# Fitting a nanobody to a patch of helix and loop

How does a binder grip a surface that is greasy in some places and charged in others? The site on this pyridoxamine 5'-phosphate oxidase family protein, from an Acidimicrobiia bacterium, mixes leucine and valine with polar and charged side chains. Covering the former can pay, but burying the latter without a partner has a cost.

The target: MEPITKAQCQRLLAEEPVGHLAVIADDEPYVTPISFVHMNDAVYLRTGPGRRLTALLAGGRCCIEVSRYSNEQGDWESVLVFGTAEVVEESGEEADAIGLLLVKYRNVFGSALAFSRPTPLAPQEVVVKVPIDEMSGRSSGAGFAPRTRPGRL

The starting nanobody: QVQLVESGGGLVQAGDSLTLSCAASGRTSSIKIMGWFRQHPGKEREFVASIIWSDGSTYYADSVKGRFTISRDDVKNMVYLQMNSLKPEDTAVYYCAASDKYRSLRDSRSYDYWGQGTQVTVSS

Structure prediction before any mutation:
């Protein structure tokens, strides 16, 4: 398996619809699927109240995994992103993140892979930002061809 | 628009227990997070414990973990801090705090509403 470049990691973050967010909740690993966007060296997601949000607000380090795999070719790529989450409070940054989420996921047809629909932010939801403090990626060596639009399937 | 009133402070001996109470009134339906902070003489407020109102999830400063317990009564809009195995280092003014937004639990700047404080003194 081979390391991949920062540009290849960023492409995976832009194109893949499913990430997995790992947090420490009640002193245990807790992993949930997320819809997300990459913007300004950070990963953004929307979330409501629950174990995930509690762990994020506690300020612990978290990890986001994004991968894709071709069964036919046996090729894969994966990226790990580490950071400490913050709630986005600035309205312009919040609107930018929501807009990018809406664009990325508006064309996910019939897919169970979108874990939040492209809808307006609900009153109890917040936008969470994970500034990237470490990012690394690996591949089977062949990699994947770039897609024409981020987040399309 | 949220008012917080602490009670239950006092003078105790090292090793004793004490329970602080915080009553919330006003627009209490908007509260998302409540917590306890403390302030030692000449120092900034430091985080003690917090609770997320919707599901009762709790978080503690390392210095009090295992000794202090935060809890709530969401019918009465009360938050409690049970303090066990008290040490002289726990001597401080204890403040109840609340936020109507989801924000960092440990940062005092995340909290919009504060009580007047209650003194806890632990003698050796």
């Amino acid at each position: 398996m081979e390391p991949i470049t920062k540009a290849q990691c960023q492409r995976l973050l832009a194109e893949e619809p499913v990430g997995h967010l790992a947090v420490i909740a009640d002193d245990e690993p807790y992993v949930t699927p997320i819809s997300f966007v990459h913007m300004n060296d950070a990963v953004y997601l929307r979330t409501g109240p629950g174990r995930r949000l509690t762990a994020l607000l506690a300020g612990g380090r978290c990890c986001i995994e994004v991968s894709r795999y071709s069964n036919e070719q046996g090729d894969w790529e994966s990226v790990l992103v580490f950071g400490t989450a913050e709630v986005v409070e600035e309205s312009g940054e919040e609107a930018d993140a929501i807009g990018l989420l809406l664009v990325k996921y508006r064309n996910v047809f019939g897919s169970a892979l979108a874990f939040s629909r492209p809808t307006p932010l609900a009153p109890q939801e917040v936008v969470v930002k994970v500034p990237i403090d470490e990012m690394s990626g690996r591949s089977s060596g062949a990699g994947f061809a770039p897609r024409t639009r981020p987040g399309r399937l | 628009q949220v008012q917080l009133v602490e009670s239950g402070g006092g003078l105790v001996q090292a090793g004793d227990s004490l329970t602080l109470s915080c009553a919330a009134s006003g627009r209490t339906s908007s509260i998302k997070i409540m917590g306890w902070f403390r302030q030692h003489p000449g120092k900034e407020r430091e985080f003690v414990a917090s609770i997320i109102w919707s599901d009762g999830s709790t978080y503690y400063a390392d210095s009090v973990k295992g000794r202090f317990t935060i809890s709530r009564d969401d019918v009465k809009n009360m938050v409690y801090l049970q303090m066990n195995s008290l040490k002289p280092e726990d001597t401080a003014v204890y403040y109840c705090a609340a936020s109507d937004k989801y924000r960092s639990l440990r940062d005092s700047r995340s909290y919009d509403y504060w009580g007047q404080g209650t003194q806890v003194t632990v003698s050796s």

Numbering runs sequentially along each chain, without an antibody scheme. All structures and outcomes here are computed, not measured.

The nanobody's CDR2 and CDR3 loops face a target helix carrying L53, T54, L57 and A58, near strand residue V126 and loop residue E89. Each step changes the nanobody and is compared with the baseline, the best design so far.

## Step 1: I52T/R103Q

Binder I52, in CDR2, packs against target T54, while R103, in CDR3, forms a salt bridge with target E89. Can neutral polar residues replace them?

Result: The variant ranks far worse, and the calculation cannot place it reliably. Glutamine cannot form the salt bridge, a plausible cost, but threonine may also contribute.

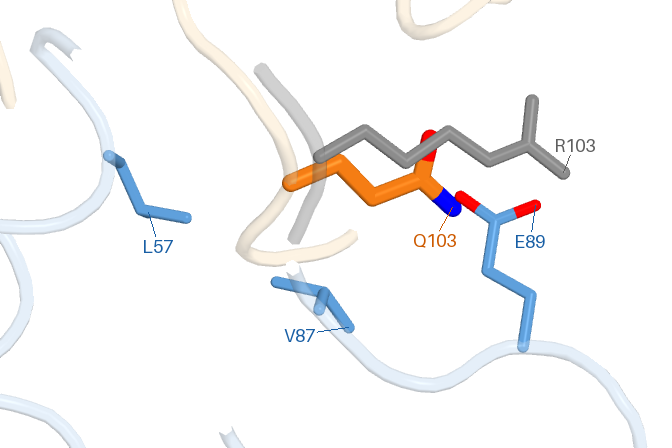
R103Q with target L57, V87 and E89; close-ups show the old side chain in gray, the new in orange and target residues in blue. Dashes in these pictures mark polar contacts in a single prediction; the discussion ignores those that don't recur across predictions.

## Step 2: D55R/R103Q

Binder D55, in CDR2, only grazes target G50. What happens if its charge reverses while R103 gives up its pairing with target E89?

Result: Predicted affinity falls sharply, with no dependable binding position. Besides the missing salt bridge, a new positive charge near target R51 could be responsible.

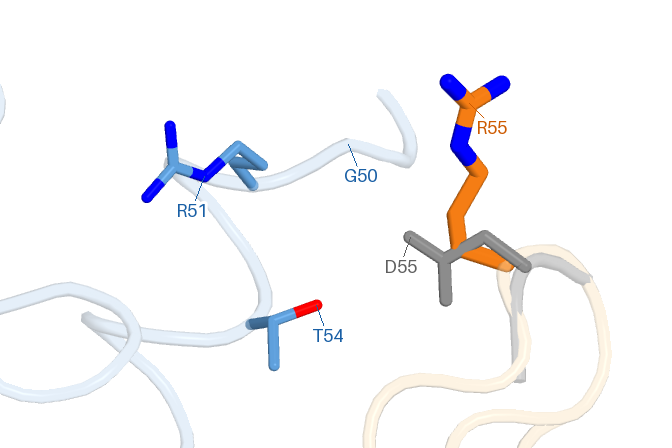
D55R, overlaid on the earlier design's pose, with target G50, R51 and T54.

## Step 3: D55R/S104T

Binder S104, in CDR3, has only a glancing contact with target L57. How does threonine here fare alongside D55R, near target G50, with R103 left intact?

Result: The pair is strongly disfavored by the calculation, and its placement is uncertain. Suspicion falls on the repeated D55R, although neither change is tested alone.

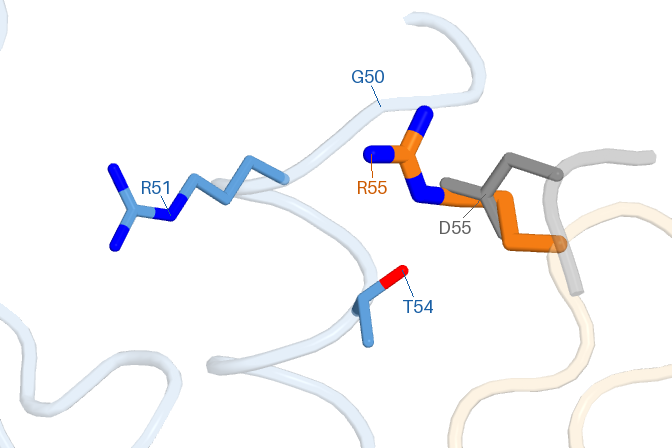
D55R with target G50, R51 and T54.

## Step 4: Y102S/L105D

In CDR3, Y102 lies against target L53, L57 and V126. Binder L105 packs on target L57 and A58 and makes a backbone-to-backbone hydrogen bond with L57. Will small polar residues serve?

Result: This design ranks much worse and finds no convincing fit. Serine probably leaves the hydrophobic patch uncovered, while aspartate brings a charge to a nonpolar surface.

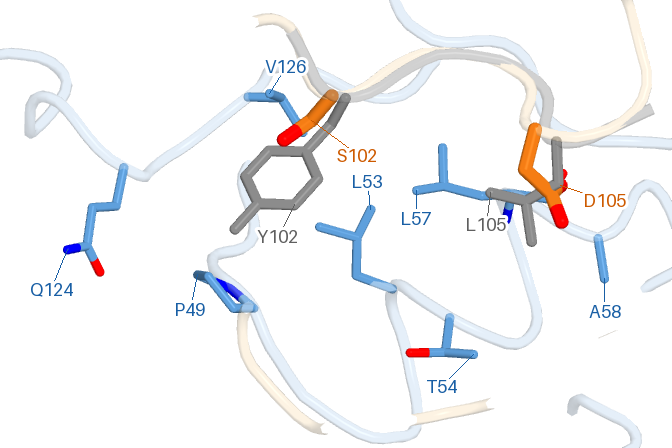
Y102S/L105D, overlaid on the earlier design's pose, with target P49, L53, T54, L57, A58, Q124 and V126.

## Step 5: I52V/D55S

Binder I52 rests on target T54, and binder D55 skims target G50. What does shrinking both and removing the charge do?

Result: Predicted affinity rises, and both changes enter the baseline. Binder V52 keeps the T54 contact, S55 brushes target P49, G50 and T54, and binder S54 now packs on P49. Smaller side chains may let CDR2 settle closer, though the credit cannot be divided.

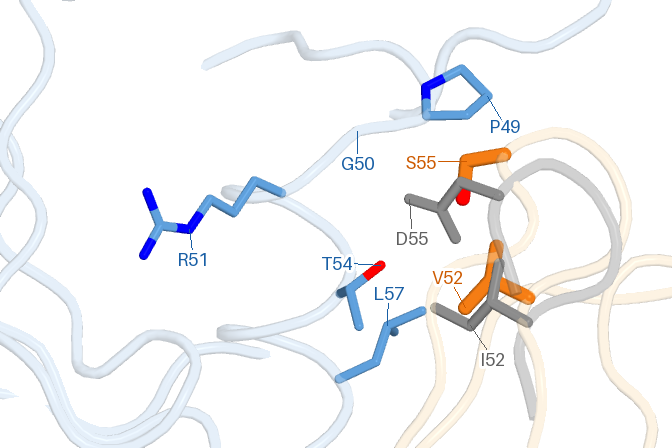
I52V/D55S with target P49, G50, R51, T54 and L57.

## Step 6: Y102L/R103N

In this baseline, binder Y102 covers target L53, L57 and V126 and also hydrogen-bonds to target Q124, while R103 still pairs with target E89. Are leucine and asparagine adequate substitutes?

Result: The calculation heavily disfavors them and yields no trustworthy arrangement. Leucine is hydrophobic but lacks the ring's broad face, and asparagine is short and uncharged. Either loss could matter.

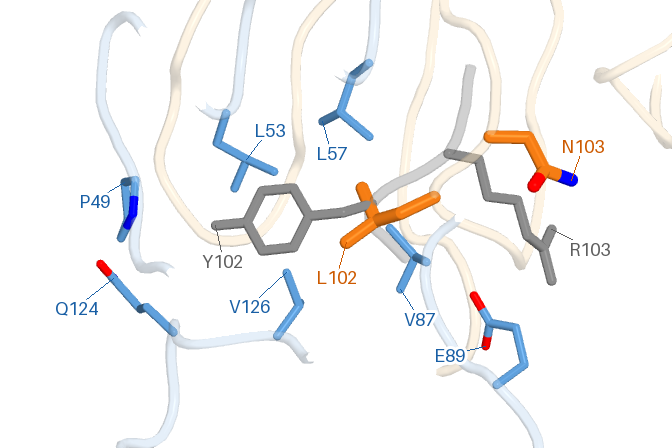
Y102L/R103N with target P49, L53, L57, V87, E89, Q124 and V126.

## Step 7: Y102F

Binder Y102 offers its ring to target L53, L57 and V126 and its hydroxyl to target Q124. What is the hydroxyl worth?

Result: The ranking is about the same, and the baseline keeps tyrosine. Phenylalanine preserves the packing without the hydrogen bond, while binder S54 trades its contact with target P49 for a hydrogen bond to Q124. The hydroxyl seems dispensable, perhaps partly because serine compensates.

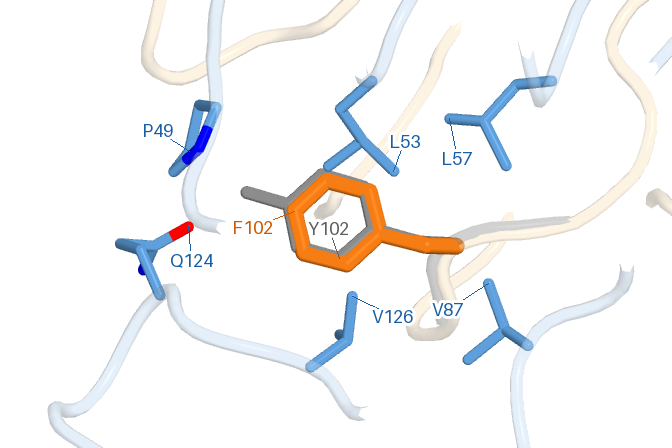
Y102F with target P49, L53, L57, V87, Q124 and V126.

## Step 8: Y102R/R103Q

Binder Y102 occupies the hydrophobic patch, and R103 meets target E89. Can the positive charge move one position earlier?

Result: The variant is predicted to bind far more weakly, with no well-defined orientation. Arginine probably suits the leucine and valine surface poorly, and glutamine again gives up the charge pair.

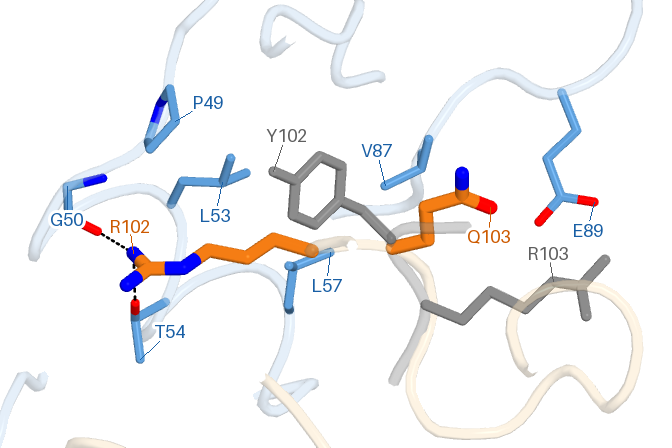
Y102R/R103Q with target P49, G50, L53, T54, L57, V87 and E89.

## Step 9: Y59W/R106F

Binder Y59, in CDR2, packs on target A58, which R106, in CDR3, only just reaches. How do tryptophan and phenylalanine fare around this alanine?

Result: They rank far worse, and the model cannot settle on a complex. Crowding is conceivable, but no reliable contacts are available to explain the drop.

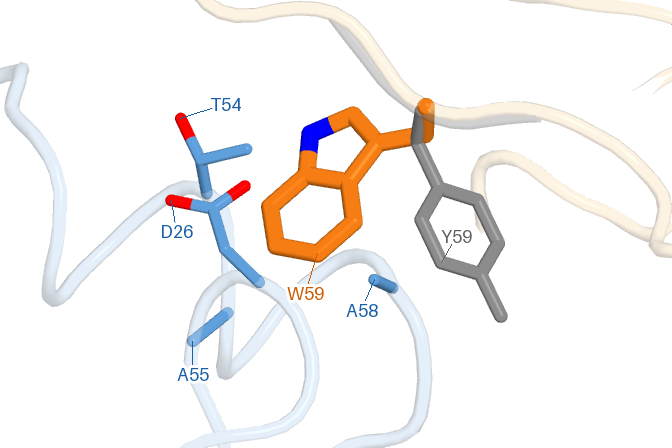
Y59W, overlaid on the earlier design's pose, with target D26, T54, A55 and A58.

## Step 10: L105M

Binder L105 sits against target L57 and A58, its backbone hydrogen-bonded to that of L57. Does an unbranched hydrophobic chain do the same job?

Result: Predicted affinity falls. Methionine retains those contacts, and binder R103 adds packing on target E89, so the contacts do not explain the loss. Methionine's greater flexibility may be a cost.

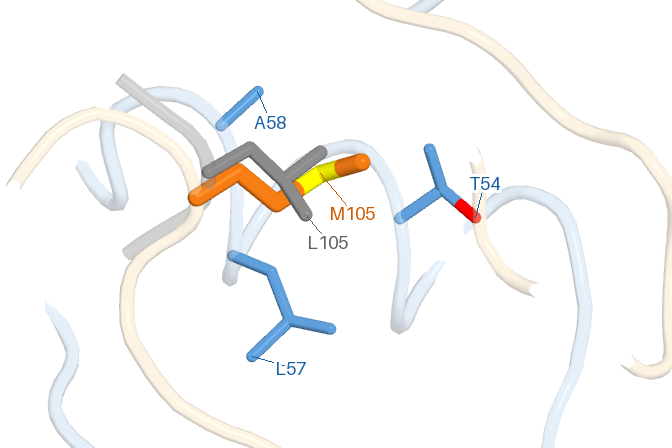
L105M with target T54, L57 and A58.

## Step 11: Y59D/Y102W

Binder Y59 covers target A58, and Y102 touches target L53, L57, V126 and Q124. What follows from removing one ring and enlarging the other?

Result: The combination is disfavored by the calculation. Tryptophan extends its packing to target P49 and V87 but lacks the Q124 hydrogen bond, and aspartate scarcely reaches A58. These losses may outweigh the wider coverage; tryptophan's own effect remains unknown.

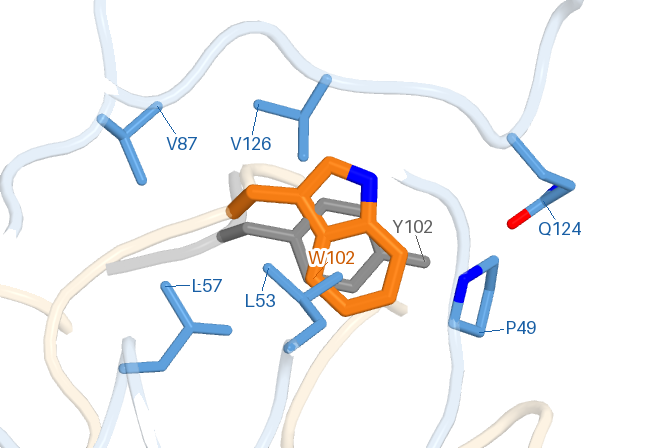
Y102W with target P49, L53, L57, V87, Q124 and V126.

## Step 12: S57D

Binder S57, in CDR2, packs against target T54. How does a negative charge fare here?

Result: The variant is predicted to bind more tightly and becomes the baseline. Aspartate keeps T54 and adds contacts with target G50 and R51, although binder S54 loses its packing on target P49. Attraction to the positive R51 is a likely reason, even though no salt bridge is modelled.

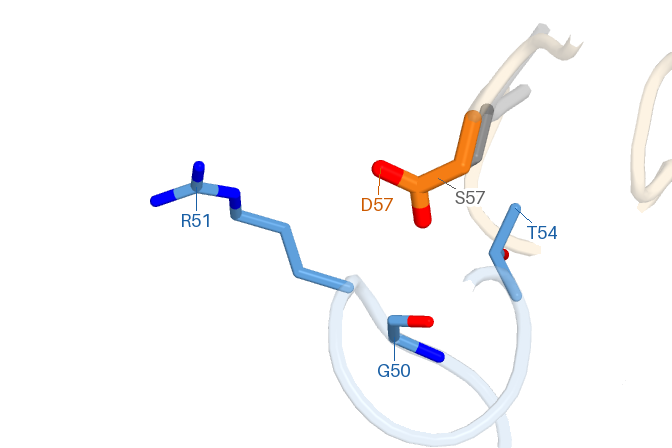
S57D with target G50, R51 and T54.

## Step 13: V52Q/T58H

In CDR2, V52 packs on target T54, and T58 touches it lightly. What do larger polar side chains bring?

Result: The design ranks worse. Glutamine packs on target P49 and hydrogen-bonds to target T54 and the G50 backbone, while histidine grazes target D26 and T54. The new bonds may not repay the cost of stripping water from glutamine, but histidine could also be at fault.

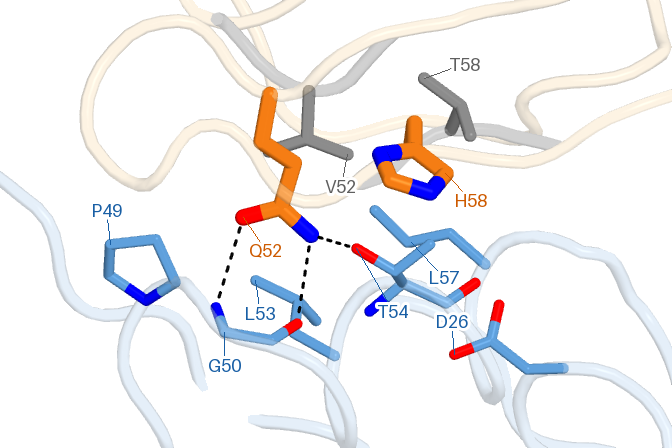
V52Q/T58H with target D26, P49, G50, L53, T54 and L57.

## Step 14: L105I

Binder L105 still packs on target L57 and A58 and bonds to the L57 backbone. Is its isomer interchangeable with it?

Result: Predicted affinity drops steeply. Isoleucine keeps the same partners and hydrogen bond, so these offer no explanation. Branching next to the backbone may strain the loop; together with methionine, this suggests that leucine's exact shape matters.

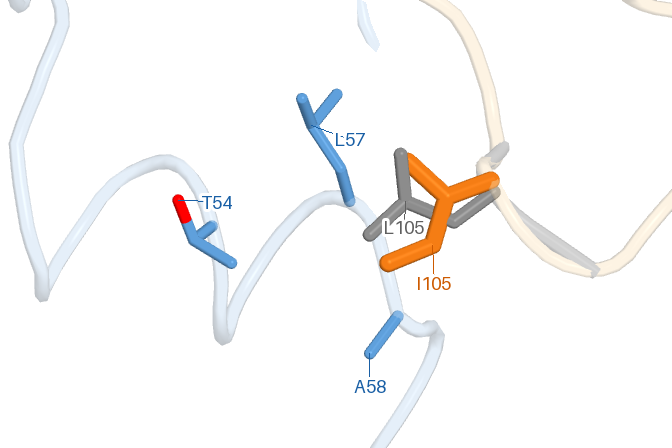
L105I with target T54, L57 and A58.

## Step 15: S54F/R106H

Binder S54, in CDR2, now only brushes target P49 and Q124, while R106 hydrogen-bonds to the backbone of target A58. What does a ring at each position do?

Result: The pair ranks better, and both changes are kept. Phenylalanine packs on P49 and Q124. Histidine preserves the hydrogen bond and also packs on A58, and binder L105 gains contact with target T54. Fuller coverage probably helps, but neither change can be credited alone.

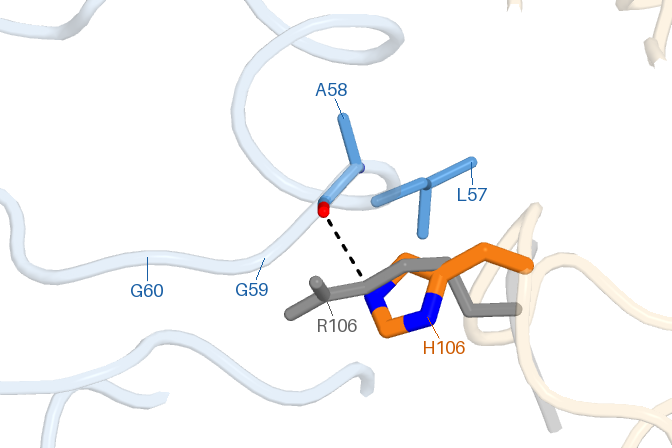
R106H with target L57, A58, G59 and G60.

## What this target wants from a binder

The best design carries I52V/S54F/D55S/S57D/R106H. It ranks far better than the start, and its interface is modelled with confidence.

Its sequence: QVQLVESGGGLVQAGDSLTLSCAASGRTSSIKIMGWFRQHPGKEREFVASIVWFSGDTYYADSVKGRFTISRDDVKNMVYLQMNSLKPEDTAVYYCAASDKYRSLHDSRSYDYWGQGTQVTVSS

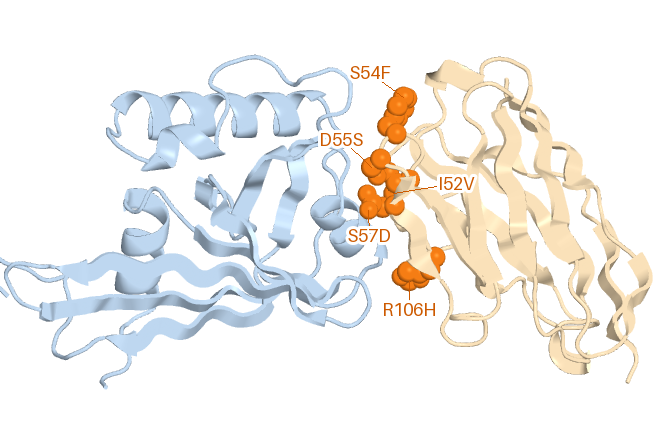
The final complex, with the target in pale blue, the binder in pale orange and side chains that differ from the start as orange spheres.

In CDR3, the predictions favor tyrosine or phenylalanine at 102 over target L53, L57 and V126, and leucine at 105 against target L57. Arginine at 103 appears valuable for pairing with target E89, although it is never replaced alone. Histidine at 106 both packs on and hydrogen-bonds to target A58.

In CDR2, they favor aspartate at 57 near target R51. The paired changes support compact valine and serine at 52 and 55, and phenylalanine at 54 over target P49, while Y59 stays on target A58. At untested positions, binder K32 hydrogen-bonds to target Q124, K101 packs on target E89, and framework K65 forms a salt bridge with target D27.

The clearest things to avoid are isoleucine and methionine at binder position 105. On the evidence of paired changes, the predictions also discourage arginine at 55, replacing Y59, losing the ring at 102 and neutralizing 103. Added contacts alone do not ensure tighter predicted binding; shape and charge must suit the surface as well.